The target is a bacterial nucleotide pyrophosphohydrolase.

Target sequence: MADTVTLTISRDEAIVLHEWLARVVDDENAEGIEETLEDDAEVWALDAVLILLEQALDEPLSENFEKILKGARKRLKDANGPWPWDAGGEEQAP

Starting binder sequence: SELEEVLRLIVSIRKHRNDSEEEQERRLDRLLRVIAESENAPFYKRIARAMFRVRRGKGGLRIIFNEYRWEKVRRVLGISEEKWREILEEN

Predicted complex (target, then binder):
């Protein structure tokens, strides 16, 4: 029996996370996040999550996926507020 | 239909997965061209992503098929089992 971890997230969280992972890992071959990585194993971990999300979600197969994604993003931001980037300290230097 | 052509190309890649790497690349390039030229490219790209994955490294091209998800693709796209069987059996 494999040693595994089980996580629970909302469907909206899964939809938003899936789209980002599909873009970053598959579309961009992790090139857009390379500077954030300390080791290649981190990409394999992200890919494992991406595969699980694709198993769990039907929404990416919908012709209306862009609208579905927009709704999921909105509901998350309505519930949590915008991310507090300007709370002080994550601005990129010029 | 354009969707059926995309699906048939994906099935063809799977059927010929033991061909040379050159031939695998040719089939993959053909699918990618059909998708890129479509007005519905984002949709077909998501379908392909659900049915297989491509990895390239020092060991060459590797195409990974998640065939257990193919029934989900059929169901969600609303394709009858009869039409699906025809697509899977045509090369």
């Amino acid at each position: 029996m494999a040693d595994t971890v089980t996580l629970t997230i909302s469907r909206d969280e899964a939809i938003v996370l899936h789209e980002w992972l599909a873009r970053v890992v598959d579309d961009e071959n992790a090139e857009g996040i390379e500077e954030t990585l300390e080791d290649d194993a981190e990409v394999w971990a992200l890919d494992a999550v991406l595969i699980l999300l694709e198993q769990a979600l039907d929404e990416p197969l919908s012709e209306n996926f862009e609208k579905i994604l927009k709704g999921a993003r909105k509901r998350l931001k309505d519930a949590n507020g915008p991310w507090p980037w300007d709370a002080g300290g994550e601005e990129q230097a010029p | 239909s354009e969707l059926e052509e995309v699906l048939r190309l994906i099935v063809s890649i799977r059927k010929h997965r033991n061909d040379s790497e050159e031939e695998q690349e040719r089939r993959l390039d053909r699918l990618l061209r059909v998708i890129a030229e479509s007005e519905n490219a984002p949709f077909y790209k998501r379908i392909a992503r659900a049915m297989f994955r491509v990895r390239r490294g020092k060991g060459g091209l590797r195409i990974i098929f998640n065939e257990y998800r193919w029934e989900k693709v059929r169901r969600v796209l609303g394709i009858s089992e009869e039409k699906w069987r025809e697509i899977l059996e045509e090369n």

All structures and binding outcomes here are predictions from a modeled interface, not measurements.

## Variant 1: R46V

In helix 3 of the binder, R46 hydrogen-bonds to the backbone of target P60 and S62, packs against P60 and F65, and forms a salt bridge with E66. The edit R46V is predicted to be deleterious, so the starting design remains the parent sequence, on which the next edit is made. No reliable bound arrangement emerges. Valine's side chain cannot donate a hydrogen bond, which may leave this stretch of target backbone without a partner.

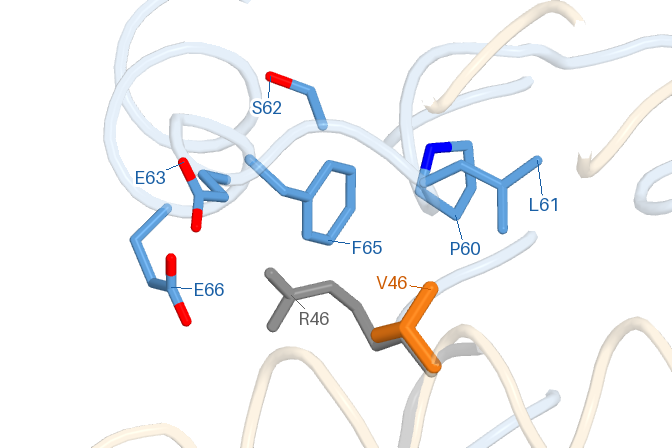
R46V laid onto the parent's pose, with the old side chain in gray, the new one in orange and target residues, including P60, S62, F65 and E66, in blue. In every panel, a dashed line is a polar contact in that particular model; some don't hold up in repeat predictions, and the text doesn't count them.

## Variant 2: R46Y

R46Y puts an aromatic ring in place of the same arginine, the partner of target P60, S62, F65 and E66. This variant underperforms the parent sequence in silico, and its placement on the target is uncertain. Tyrosine can donate a hydrogen bond, but its rigid ring probably holds the hydroxyl in an unsuitable position.

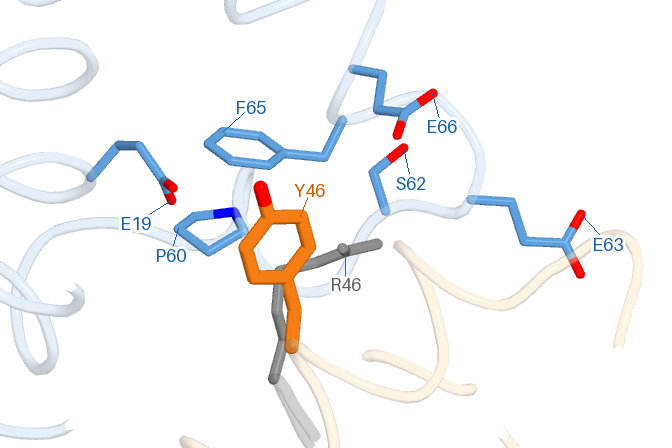
R46Y with target residues including P60, S62, F65 and E66.

## Variant 3: K72R

Binder K72, in helix 4, hydrogen-bonds to the backbone of target E54, Q55 and L57, and both packs and pairs with D58. K72R is predicted to be neutral and is not kept. Arginine retains the D58 salt bridge while its backbone bonds shift to Q55 and A56. Nearby contacts are both gained and lost, apparently to little net effect.

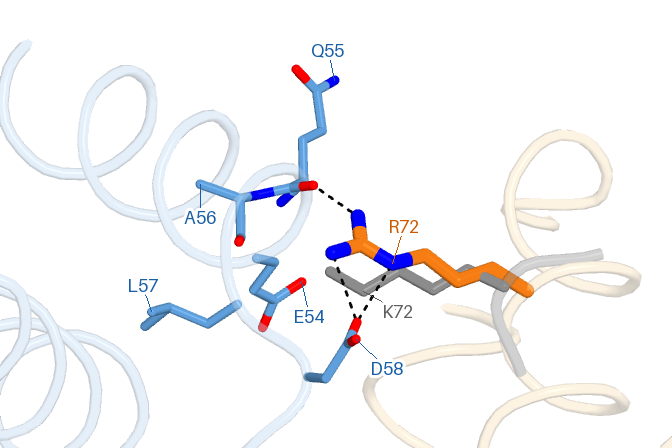
K72R beside the target segment from E54 to D58.

## Variant 4: L77I

L77I alters a helix 4 leucine that only grazes target L61. The variant performs on a par with the parent sequence in silico, and leucine stays. Isoleucine makes equally marginal contact, suggesting that side-chain branching matters little here.

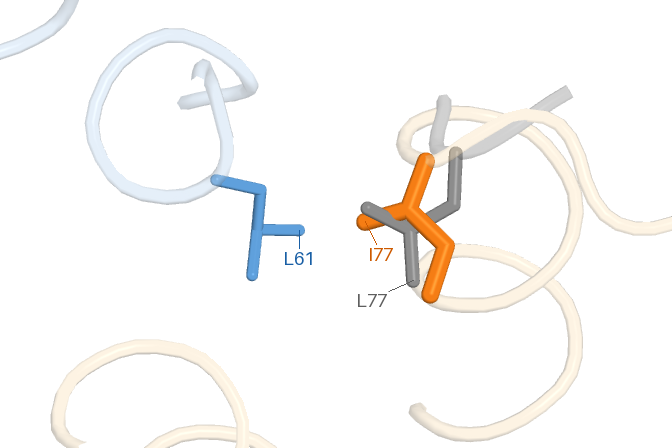
L77I near target L61.

## Variant 5: N66K

N66 lies in a binder loop and has no persistent contact with the target. With N66K, the variant outperforms the parent sequence in silico, and the edit is carried forward. The lysine forms salt bridges with target D26 and E54, and binder R69 gains a hydrogen bond to the E54 backbone. The likely benefit is that a previously idle position now places a positive charge between acidic side chains.

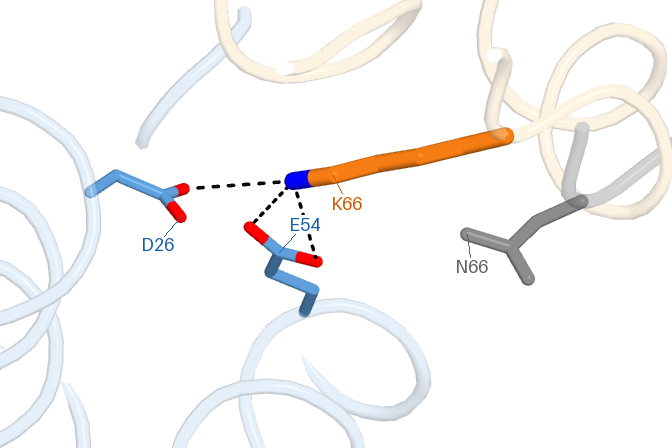
N66K with target D26 and E54.

## Variant 6: R49V

From helix 3, binder R49 forms salt bridges with target E19 and D27 and rests against A22. R49V is predicted to be strongly deleterious. The modeled complex is too uncertain for new contacts to be assigned, but a short, uncharged valine presumably cannot stand in for either salt bridge.

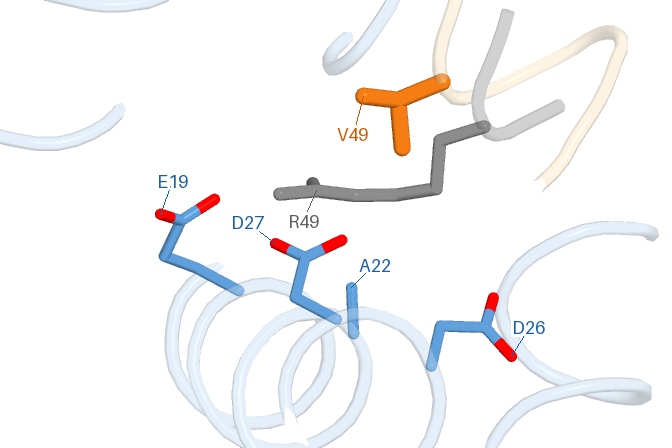
R49V with target E19, A22, D26 and D27.

## Variant 7: R46N

In the parent sequence, R46 still bonds to the backbone of target P60 and S62, packs against F65 and pairs with E66. R46N is predicted to be beneficial and joins N66K. Asparagine keeps only the hydrogen bond to P60, while other binder residues gain contacts: P42 packs against target E66, K45 pairs with D27, and R53 packs against D26.

Set beside valine and tyrosine, this result suggests that a well-placed donor matters more here than charge, and that a compact one lets its neighbors settle against the target. The comparison is imperfect because those earlier variants lack N66K.

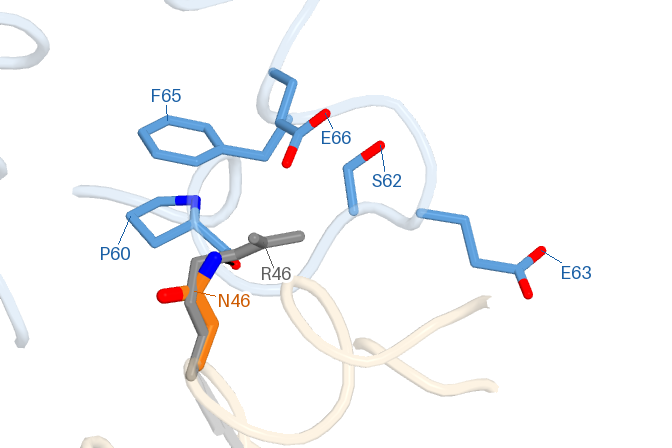
R46N with target P60, S62, E63, F65 and E66.

## Variant 8: R49H

R49H replaces the binder arginine that links target E19 and D27 across A22. The variant underperforms the parent sequence by a wide margin in silico. Histidine only brushes A22 and D27, and is probably too short and too seldom charged to sustain the salt bridges.

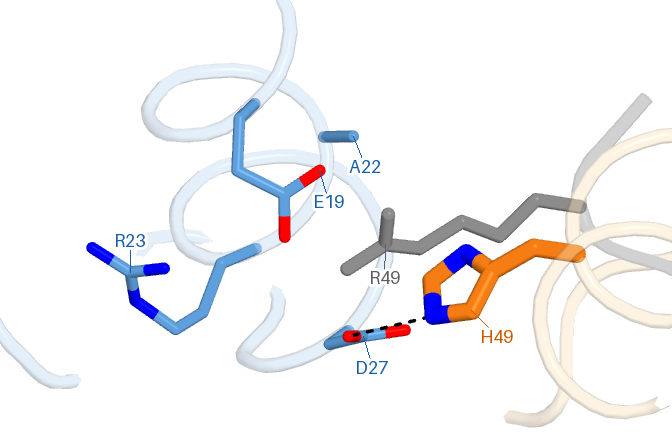
R49H with target E19, A22, R23 and D27.

## Variant 9: P42D

Binder P42, in helix 3, packs against target E66. P42D is predicted to be deleterious. The aspartate brings a negative charge close to E66, and the binder loses both the N40 hydrogen bond to target E63 and the K45 salt bridge to target D27. Repulsion between like charges is the likely cause, although removing proline's backbone constraint may contribute.

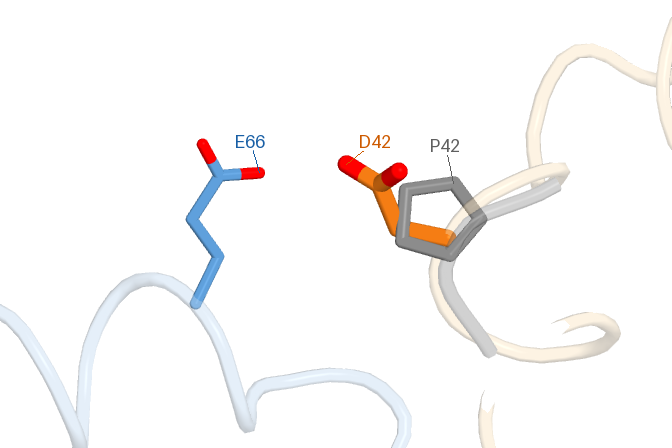
P42D beside target E66.

## Variant 10: K72H

K72H exchanges the binder lysine that bonds to the backbone of target E54, Q55 and L57 and pairs with D58. In silico, this variant underperforms the parent sequence. Histidine makes only glancing contact with target E54, L57, D58 and L61. Since arginine is tolerated here, the site appears to need a long, positively charged donor that can serve the backbone carbonyls and the carboxylate together.

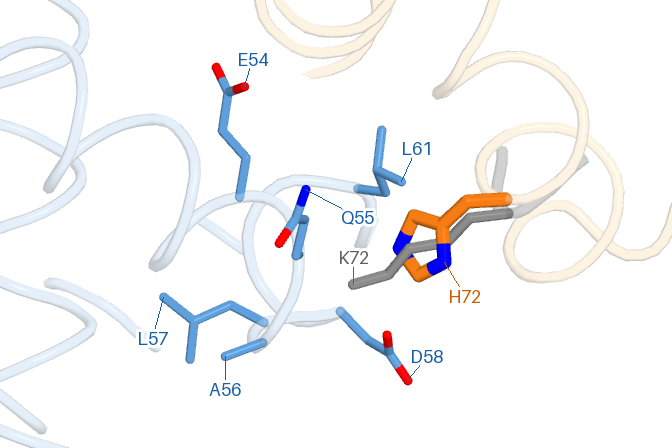
K72H with target residues E54 to D58 and L61.

## Variant 11: R69L

Binder R69, in helix 4, engages target E54 through a salt bridge, a backbone hydrogen bond and packing. The R69L variant outperforms the parent sequence in silico and takes its place, carrying N66K and R46N with it. Leucine gives up the polar bonds and packs against target E54 and Q55.

Glutamate and glutamine have methylene groups that a nonpolar side chain can cover. With binder K66 already pairing with E54, covering that surface may be worth more than an additional flexible cation.

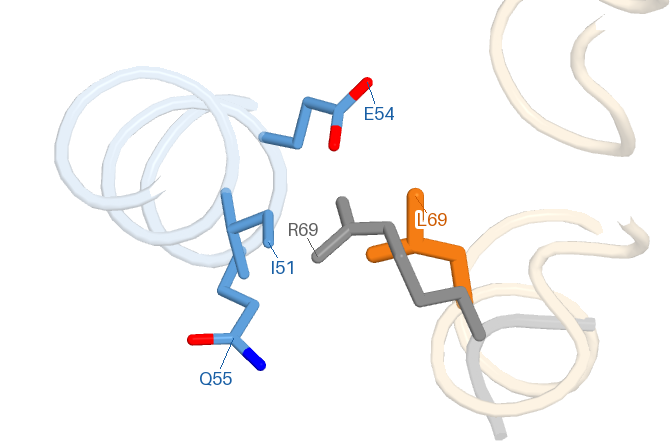
R69L with target I51, E54 and Q55.

## Variant 12: I47V

I47V shortens a helix 3 residue that lies at the fringe of target L61. The edit is predicted to be neutral and is not retained. Valine remains just as peripheral. Binder Y68 gains contacts with target I51 and E54 while binder V73 loses its packing against L61, changes that may offset each other.

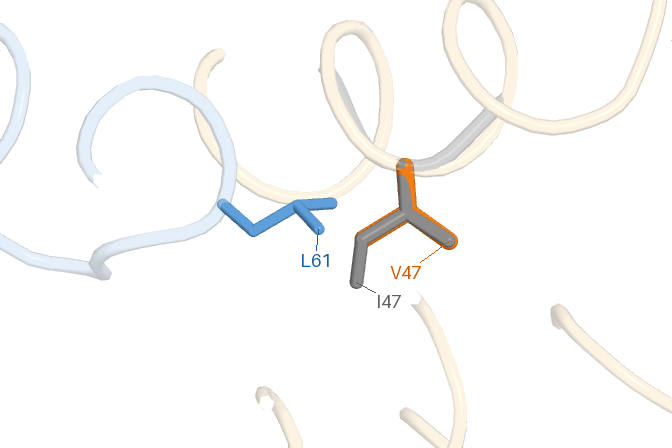
I47V near target L61.

## Variant 13: L77F

L77F enlarges the helix 4 leucine that skims target L61. Predicted binding is essentially unchanged, and the parent sequence stands. Phenylalanine does pack against L61, and binder Y68 gains contacts with target I51 and E54. However, binder V73 leaves L61, and N40 and N46 lose their hydrogen bonds to target E63 and P60. The larger ring seems to redistribute contacts without improving the overall fit.

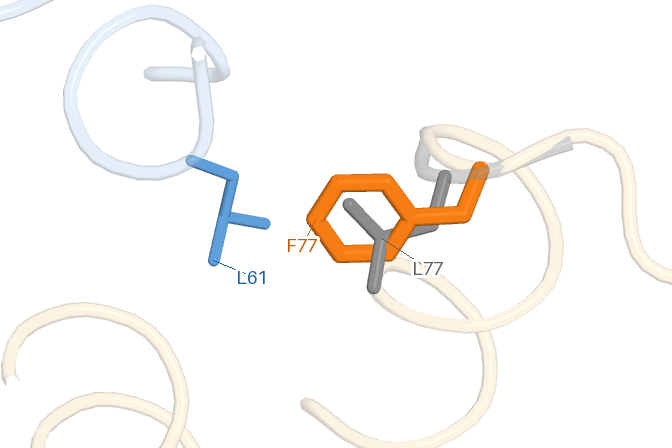
L77F beside target L61.

## Variant 14: Y68E

In the parent sequence, Y68 of helix 4 makes only faint contact with target I51, E54 and Q55. Y68E is predicted to be neutral and is not adopted. The glutamate finds no lasting partner. Unlike aspartate at binder position 42, it can probably keep its charge in solvent, clear of the target's acidic groups.

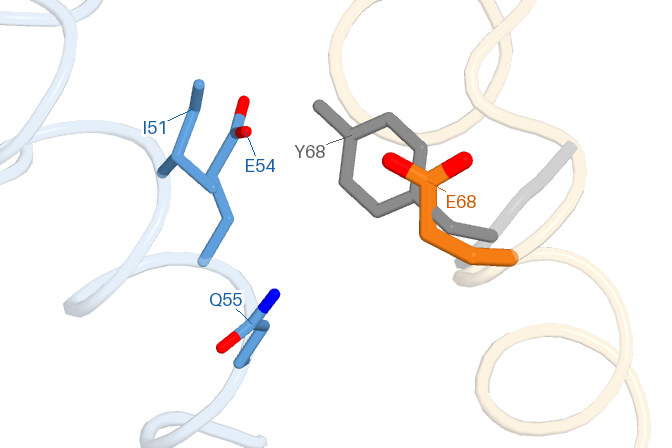
Y68E with target I51, E54 and Q55.

## Variant 15: R49P

R49P places proline in helix 3, where the binder's arginine contacts target E19, A22 and D27. The variant heavily underperforms in silico. Proline is only loosely in touch with target D26 and E54; binder F43 also loses its packing against L61, and K72 its bond to the Q55 backbone. Loss of the salt bridges probably accounts for much of the effect, and proline may distort the helix as well.

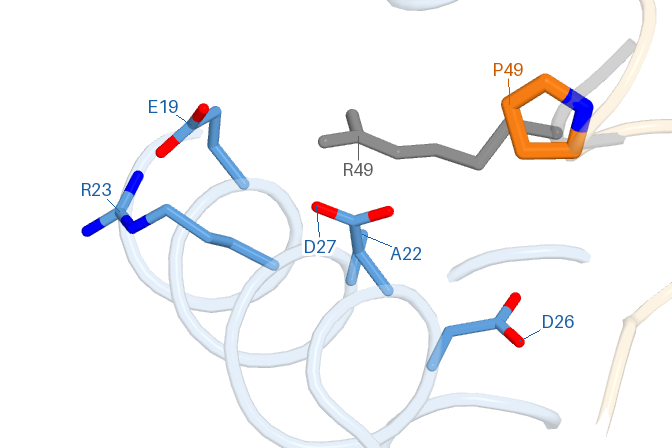
R49P with target E19, A22, R23, D26 and D27.

## Variant 16: K66Y

The binder's loop residue K66 forms salt bridges with target D26 and E54 and packs against E54. K66Y is predicted to be strongly deleterious. Tyrosine lies against target I51 instead. Binder R49 trades its salt bridge with target E19 for one with D26, and binder R55 loses its bonds to the backbone of V25 and D26. Removing the charge appears to unsettle the surrounding polar network, for which the new packing is poor compensation.

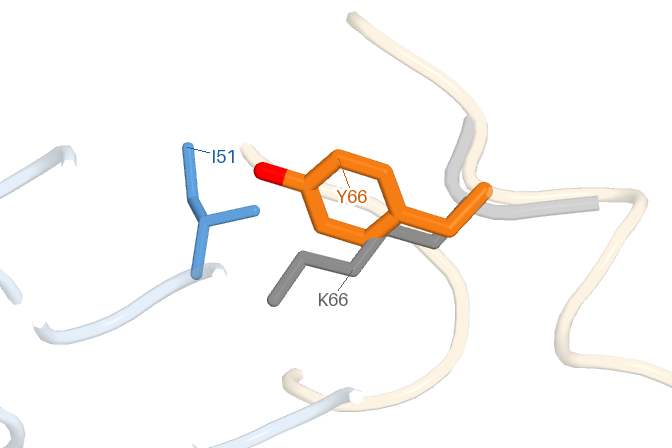
K66Y with target I51, the parent binder laid onto the variant's pose.

## Variant 17: R49W

R49W substitutes a bulky indole for the binder arginine that pairs with target E19 and D27 and covers A22. In silico, the variant greatly underperforms the parent sequence. Tryptophan merely skirts target D26, D27 and E54, although binder Y68 gains packing against I51. Large and small replacements thus fare alike, pointing to arginine's combination of charge and reach as the likely requirement.

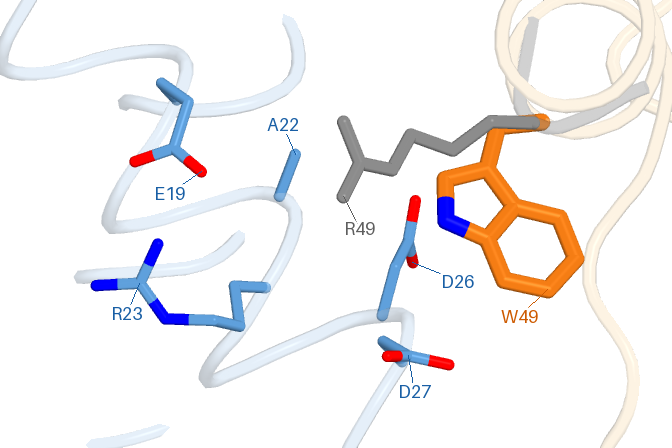
R49W with target E19, A22, R23, D26 and D27.

## Variant 18: K66R

K66R exchanges one cation for another where the binder's lysine pairs with target D26 and E54 and packs against E54. The predicted effect is strongly deleterious. Arginine keeps the salt bridges but not the packing, and binder R55 loses its bond to the target V25 backbone along with its hydrogen bond and packing at N29.

Charge alone cannot explain this outcome. The broader guanidinium group may disturb R55, which also loses contacts in the tyrosine variant.

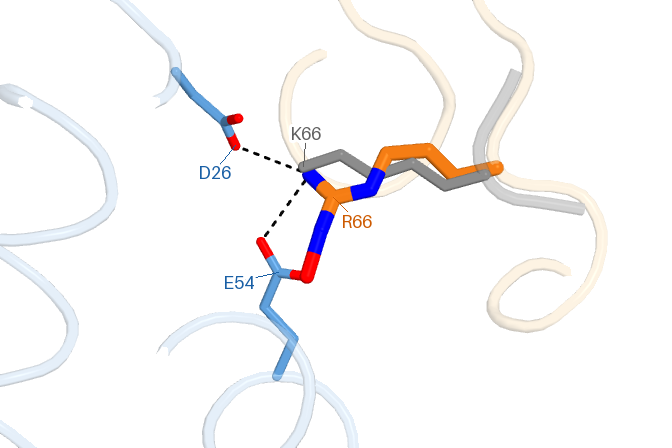
K66R with target D26 and E54.

## The resulting design

The best design carries R46N, N66K and R69L, and it far outperforms the starting design in silico.

Final binder sequence: SELEEVLRLIVSIRKHRNDSEEEQERRLDRLLRVIAESENAPFYKNIARAMFRVRRGKGGLRIIFKEYLWEKVRRVLGISEEKWREILEEN

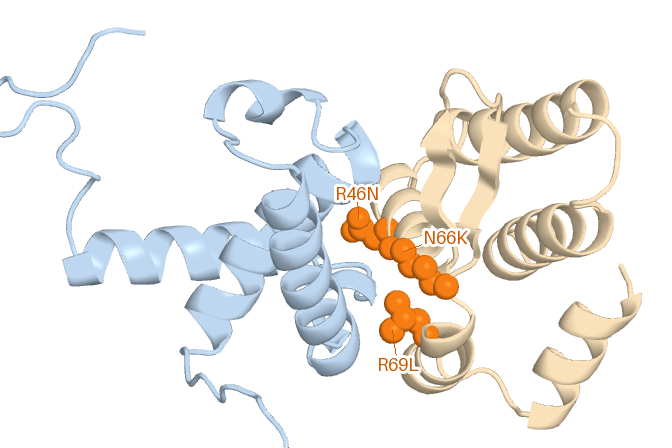
The whole final complex, with the target in pale blue, the binder in pale orange and the side chains changed by R46N, N66K and R69L as orange spheres.

## What this target wants from a binder

The predictions favor precisely placed positive charges against this acidic surface. Binder position 49 is best served by arginine, spanning target E19 and D27, and position 66 by lysine, between D26 and E54. Position 72 accepts lysine or arginine to engage target D58 and the adjoining backbone. In the binder's first strand, R53 pairs with target D26 and D47, and R55 bonds to N29 and the backbone of V25 and D26, although no variant tests either arginine directly.

Elsewhere, the predictions prefer a smaller, uncharged side chain to arginine: asparagine at binder position 46, bonding to the target P60 backbone, and leucine at 69, covering E54 and Q55. Binder F43, V73 and V76, also untested, supply nonpolar packing around target L61, while N40 and P42 meet target E63 and E66. The edits tried at the peripheral binder positions 47, 68 and 77 make little predicted difference.

The predictions disfavor valine or tyrosine at binder position 46, histidine at 72, and aspartate at 42, next to target E66. The largest predicted penalties come from replacing R49 or K66, and at position 66 even an edit that preserves the charge and the salt bridges is best avoided.